Nanobody variants against a DUF3253 domain-containing protein

The target is a DUF3253 domain-containing protein from leotiomyceta.

Target sequence: MPTPQNPLHTHLIRLLDARAYPKTICPSEVARALSASELQALDASEWRDVMPAIREAVWEMRDRGEVEIMQRGEVLGSEVGLEDVRGPIRVRLVRGNES

Starting nanobody sequence: AVQLQASGGGFVQPGGSLRLSCAASGFPFSFRAMGWFRQAPGKEREFVSAISMVMGFTYYADSVKGRFTISRDNSKNTVYLQMNSLRAEDTATYYCARYKEGSGRYYSPPDGYDVWGQGTQVTVSS

Predicted starting complex, target first:
Amino acid sequence: MPTPQNPLHTHLIRLLDARAYPKTICPSEVARALSASELQALDASEWRDVMPAIREAVWEMRDRGEVEIMQRGEVLGSEVGLEDVRGPIRVRLVRGNES
Amino acid sequence: AVQLQASGGGFVQPGGSLRLSCAASGFPFSFRAMGWFRQAPGKEREFVSAISMVMGFTYYADSVKGRFTISRDNSKNTVYLQMNSLRAEDTATYYCARYKEGSGRYYSPPDGYDVWGQGTQVTVSS
């Protein structure tokens, strides 16, 4: 049987899949999609508390070639790590992974 | 209280298989990354495998790739390590561990983990 999904995984995939290429989402859209019960299950006081986990997930996906991370309208190069980035980012599925 | 209980170790011949289990309690299991480490006598604890929190991606030490499989069952609050094609050098105490919240994507260093199980012994001998 498949493992029950993490609610952050569920919302991240749903939002990425729903946003037609070349449009993007921001990580806060995922965090704000959490219900009160989902926040409680994650031991989070409010949606901002999960932002680091979502950013880490996005970078894991980027490292596997599944998404592009964008800043100021440009796709960040593969050499740019999570620790190197300041300010808002945008995320979208890589064309061809849209299924 | 937060607890991790590893089990499933035993004595097995080379080429054999074992399945380790790590039952978790006291925290929201489905929202935490989990790892397996091992330690042989006189050696440092070494990374074996991890499974990430959000995406469920799996990671393996080179020495076990293709032979070991990590998985999780959130309905049972349990992470598993299926070990196939066992070798003498796999003999060790195996520990499960919970990855620190928000610690990034680098699962190999043991100091990235904040809760450790007691361990279960795996002995592979001819």

Nothing here is measured; every structure and outcome is a computed prediction.

The first trial puts leucine in place of Val54, in the binder's CDR2 loop, and is predicted to bind far worse than the start. Valine rests against the target's Leu8, His9 and Ala57, whereas with leucine the model finds no reliable pose. The longer side chain may not fit between these helical residues. The start remains the working design.

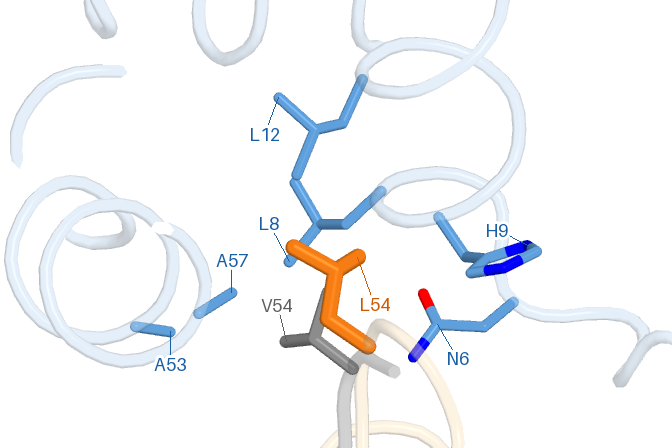
Leucine (orange) in place of Val54 (gray), with target residues including Leu8, His9 and Ala57 in blue. Throughout, dashed lines are the polar contacts of just the one model drawn; only those that persist from model to model count as bonds in the text.

Trial 2 combines three CDR2 swaps: histidine in place of Ser52, leucine in place of Met53 and lysine in place of Tyr59. It ranks far lower. Beforehand, the serine hydrogen-bonds to target Glu60, the methionine lies against target Ala53, and the tyrosine grazes target Glu60 and Arg64. The variant cannot be placed with confidence, and no single swap can be blamed.

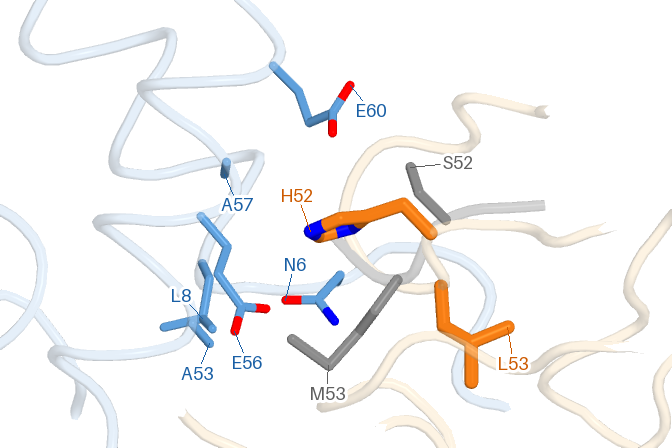
Histidine and leucine in place of Ser52 and Met53, near target Ala53 and Glu60.

Trial 3, histidine in place of Val54, brings a large predicted loss. No dependable complex emerges to show what becomes of valine's contacts with target Leu8, His9 and Ala57. Histidine is more polar than valine and, like leucine, bigger, which again suggests limited room.

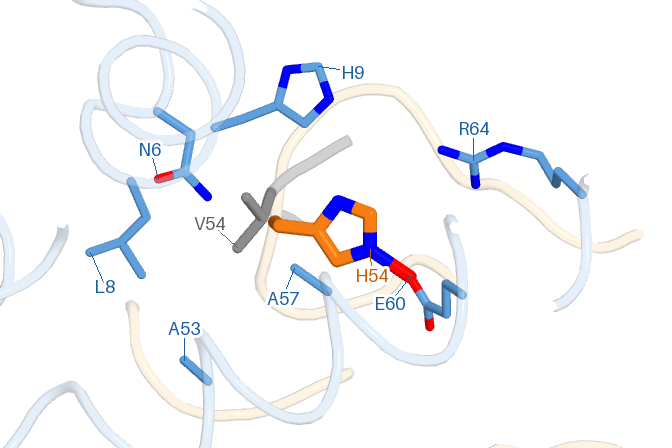
Histidine in place of Val54, near target Leu8, His9 and Ala57.

With valine in place of Met55 in CDR2, trial 4 is far less likely to bind, by the model. Methionine spans the target's His9, Ile13, Ala57 and Met61. A short, branched side chain probably cannot match that flexible reach, though the variant's pose is too uncertain to tell.

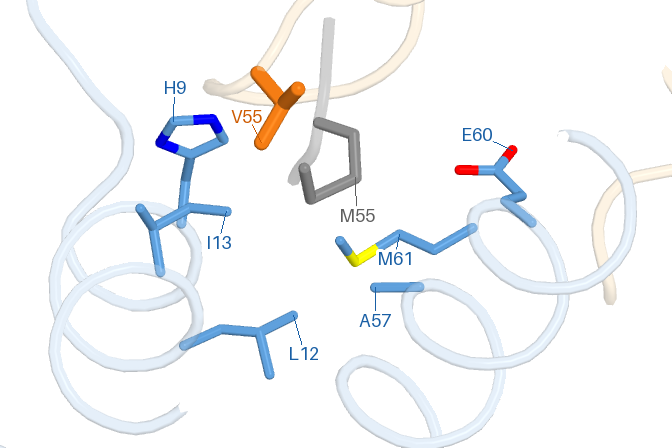
Valine in place of Met55, laid onto the earlier pose beside target His9, Ile13, Ala57 and Met61.

Trial 5 puts alanine in place of Met53 and is predicted to bind better. Methionine's packing against target Ala53 gives way to a backbone hydrogen bond with target Asn6, perhaps because a small side chain lets the loop settle. Elsewhere, binder Phe57 leaves target Met61, and binder Arg105 shifts its packing from target Glu60 to Asp63. This becomes the working design.

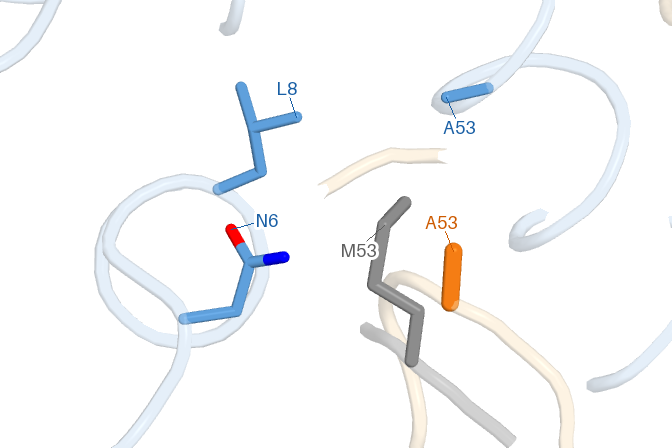
Alanine in place of Met53, near target Asn6, Leu8 and Ala53.

Trial 6 changes CDR3, with valine in place of Glu101, asparagine in place of Tyr107 and glycine in place of Asp111. The result is a predicted gain. Valine keeps the contact with target Pro52, asparagine gives up tyrosine's hydrogen bond to target Glu60, and position 111 has no lasting contact either way.

Their neighbours change partners too. Binder Tyr99 now leans on target Glu56, while binder Tyr106 hydrogen-bonds to that glutamate and lies against target Glu60. Binder Gly102 loses its backbone bond to target Glu56, and binder Arg105 leaves both target Trp59 and the like-charged Arg62. Shedding two negative charges may suit this acidic surface, but the effects cannot be separated. All three swaps carry forward.

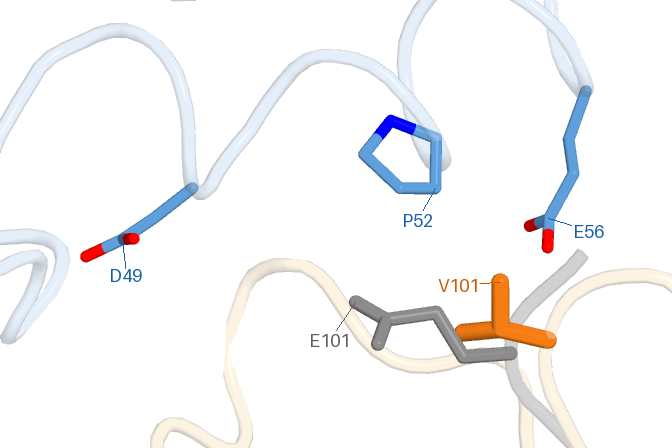
Valine in place of Glu101, near target Asp49, Pro52 and Glu56.

Arginine in place of Tyr106, in CDR3, ranks far lower in trial 7. Where tyrosine offers a hydrogen bond and packing, arginine forms salt bridges with target Glu56 and Glu60. Yet the binder's Pro28, Phe31 and Val101 lose touch with the target's Asp43, Ala44 and Pro52, respectively. The attractive charge pairs may come at the expense of fit elsewhere.

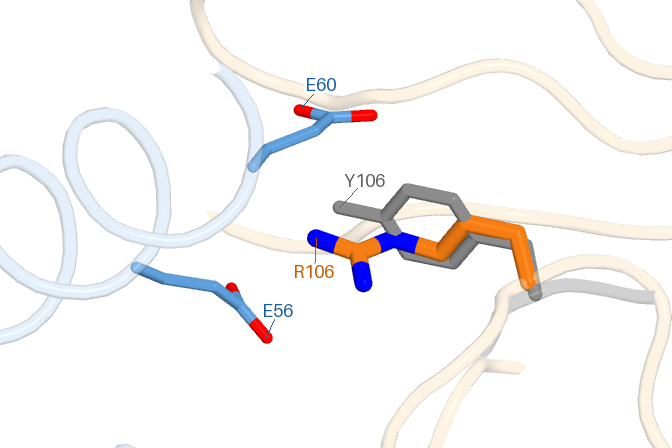
Arginine in place of Tyr106 beside target Glu56 and Glu60, with the old binder laid onto the new pose.

Trial 8 has isoleucine in place of Val54 and is predicted to bind worse. Isoleucine keeps valine's contacts with target Leu8, His9, Ala53 and Ala57 and adds the target's own Ile54, but binder Tyr106 loses its hydrogen bond to target Glu56. Sharing valine's branching near the backbone may make it less disruptive than leucine or histidine, although one extra carbon still seems too much.

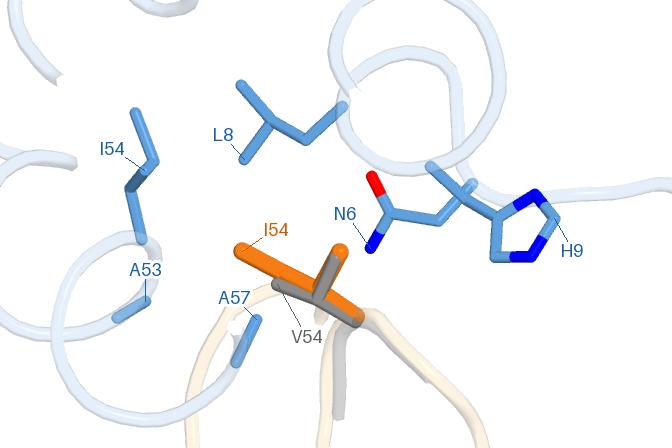
Isoleucine in place of Val54, near target Leu8, His9, Ala53, Ile54 and Ala57.

In trial 9, aspartate in place of Phe57 in CDR2 gives a large predicted loss. The ring lies across target Glu60 and Arg64. Aspartate makes a salt bridge with the arginine but sets its negative charge beside the glutamate, and binder Tyr106 switches its hydrogen bond from target Glu56 to Glu60. Repulsion and lost ring packing plausibly outweigh the new bridge.

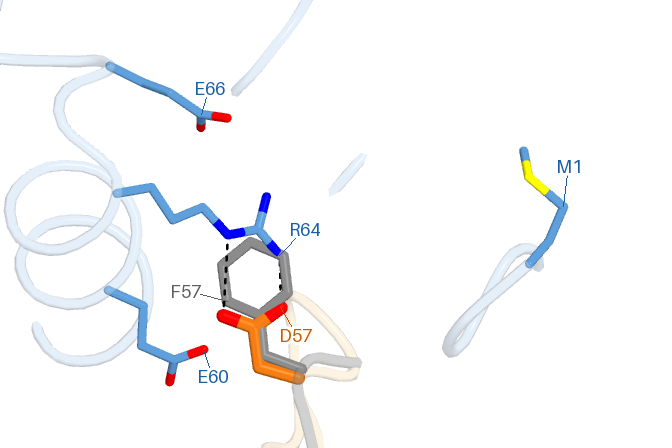
Aspartate in place of Phe57, near target Glu60 and Arg64.

Trial 10 sets histidine in place of Phe31, in CDR1, and by the model is much less likely to bind. Phenylalanine sits among the target's Leu42, Ala44, Asp49, Val50 and Ala53, while histidine yields no trustworthy pose. A polar ring seems ill suited to this mostly hydrophobic patch.

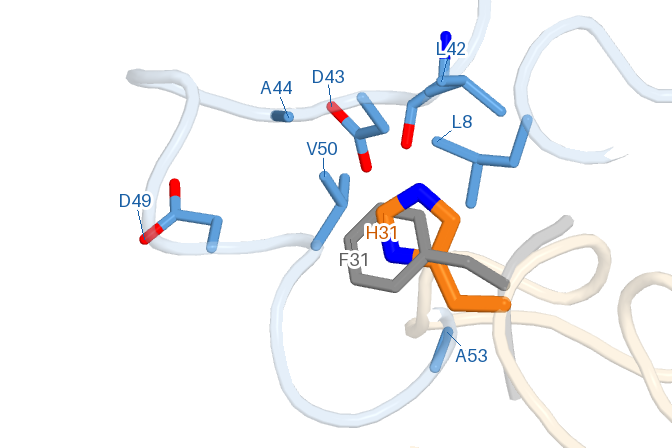
Histidine in place of Phe31, near target Leu42, Val50 and Ala53.

Arginine in place of Ser52 ranks far lower in trial 11. Serine hydrogen-bonds to target Glu60, and although arginine could in principle pair with that acid, the model settles on no convincing complex. Space may matter more than charge here, which would also fit the histidine in trial 2.

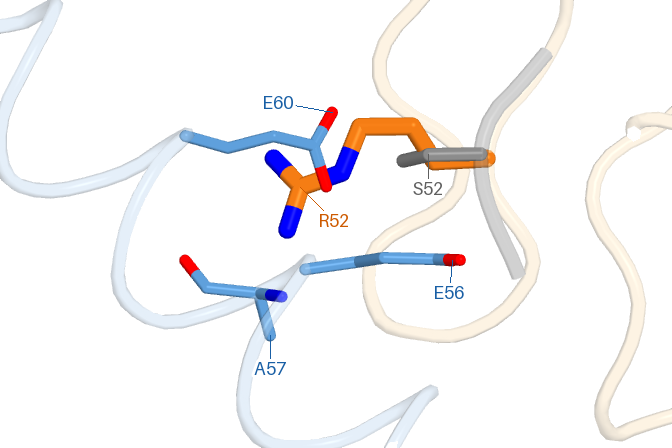
Arginine in place of Ser52, laid onto the earlier pose beside target Glu56, Ala57 and Glu60.

Trial 12, tyrosine in place of Phe31, is predicted to bind much worse. The pose shifts: the ring still touches target Leu42 but abandons the rest of its patch for target Asn6, Pro7 and Ala41. Burying a hydroxyl without a partner is costly, which may explain the move.

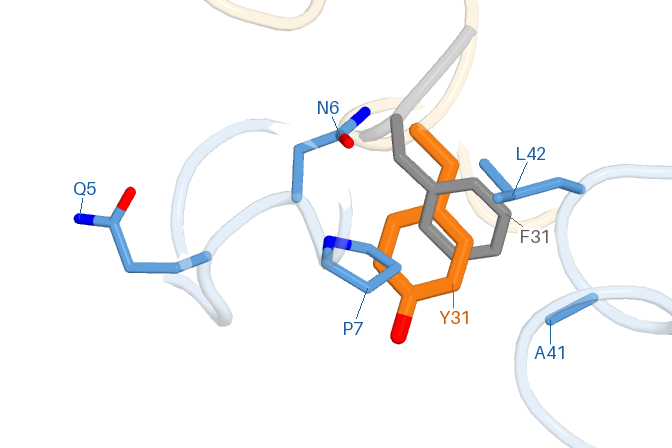
Tyrosine in place of Phe31 near target Asn6, Pro7, Ala41 and Leu42, with the old binder laid onto the new pose.

Trial 13 puts leucine in place of Phe31 and ranks higher. Leucine holds on to the target's Leu42, Val50 and Ala53 while releasing Ala44 and Asp49. A compact, nonpolar side chain apparently fits the heart of this patch better, even with less reach. The swap joins the working design.

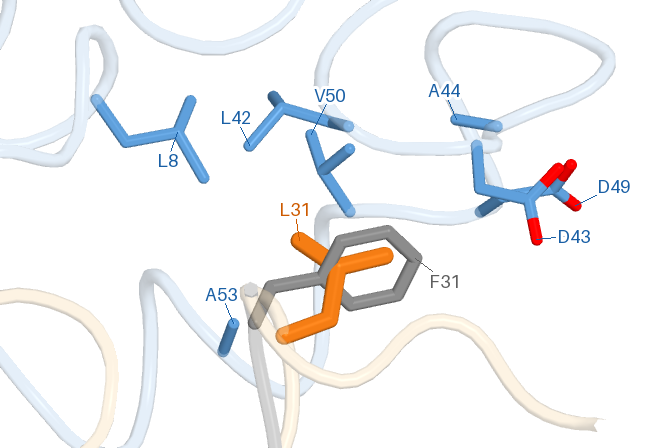
Leucine in place of Phe31, near target Leu42, Val50 and Ala53.

Glycine in place of Pro28, in CDR1, leaves predicted binding about the same in trial 14. Proline rests on target Asp43, whereas glycine only brushes that residue and target Leu42, so this loop contact seems to contribute little. The working design keeps proline.

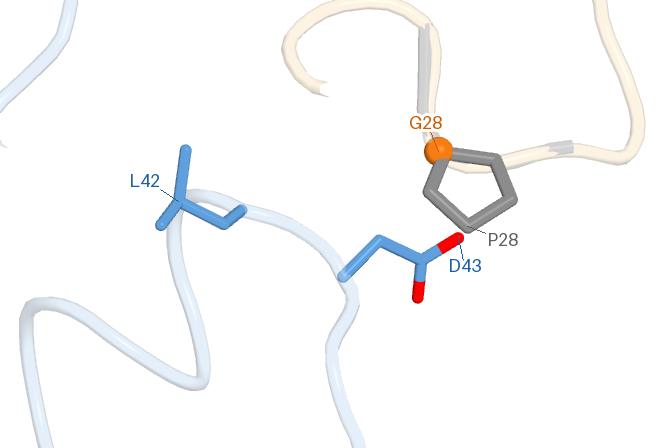
Glycine in place of Pro28, near target Leu42 and Asp43.

Trial 15, alanine in place of Gly104 in CDR3, ranks about level. Both residues merely skim target Glu83, so the added methyl group probably has little to act on. Glycine stays.

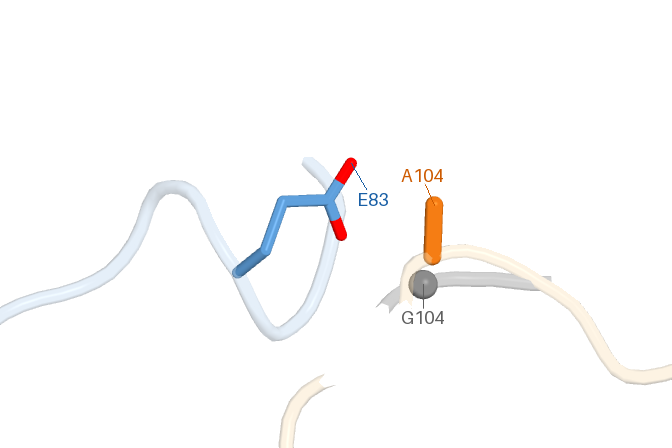
Alanine in place of Gly104, near target Glu83.

In trial 16, valine in place of Tyr106 brings no clear predicted change. Valine lacks the hydrogen bond to target Glu56 and hardly reaches target Glu60. The contacts do not explain why this costs so little, but the result suggests that trial 7 reflects adding arginine more than removing tyrosine. The swap is not kept.

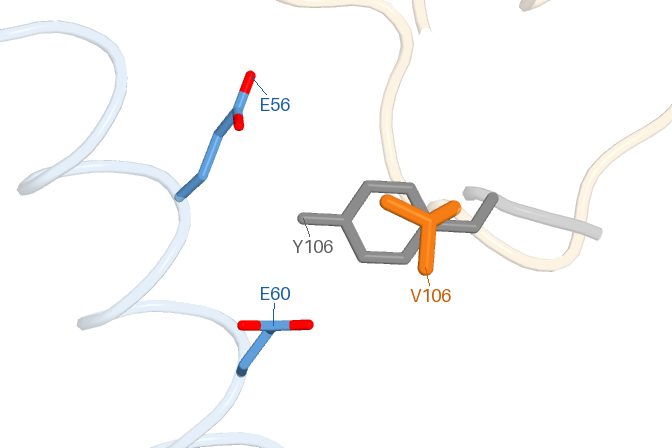
Valine in place of Tyr106, near target Glu56 and Glu60.

The best design overall is that of trial 13, which carries Leu31, Ala53, Val101, Asn107 and Gly111. It is predicted to bind far better than the start, with a confidently modelled interface.

Final sequence: AVQLQASGGGFVQPGGSLRLSCAASGFPFSLRAMGWFRQAPGKEREFVSAISAVMGFTYYADSVKGRFTISRDNSKNTVYLQMNSLRAEDTATYYCARYKVGSGRYNSPPGGYDVWGQGTQVTVSS

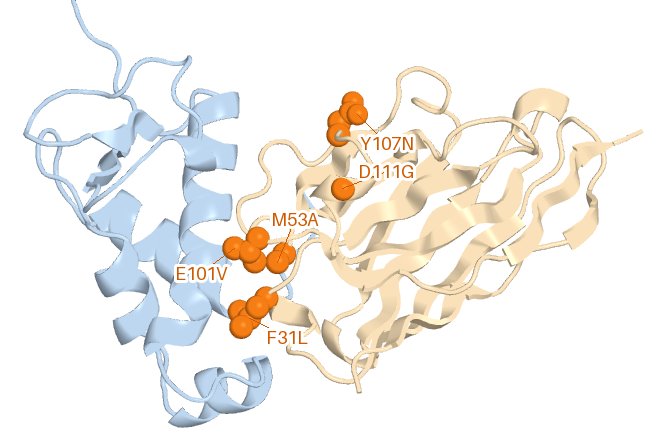
The final complex, with the target pale blue, the binder pale orange and side chains that differ from the start as orange spheres.

The predictions favor closely fitted hydrophobic side chains against this target's helices and an adjoining loop. Binder Leu31 meets target Leu42, Val50 and Ala53; binder Val54 fits among target Leu8, His9, Ala53 and Ala57; and the binder's long Met55 reaches target His9, Ala57 and Met61. The ring of binder Phe57 covers target Glu60 and Arg64. Small residues are favored at binder positions 52 and 53, where serine hydrogen-bonds to target Glu60 and alanine makes a backbone bond with target Asn6. The less acidic CDR3 is favored as a set of three swaps, while positions 28, 104 and 106 tolerate glycine, alanine and valine, respectively.

In the binder, the predictions argue against polar rings at 31, anything bulkier than valine at 54, shortening Met55 to valine, and a negative charge at 57. They also disfavor arginine at 52 or 106, however inviting the target's nearby glutamates look.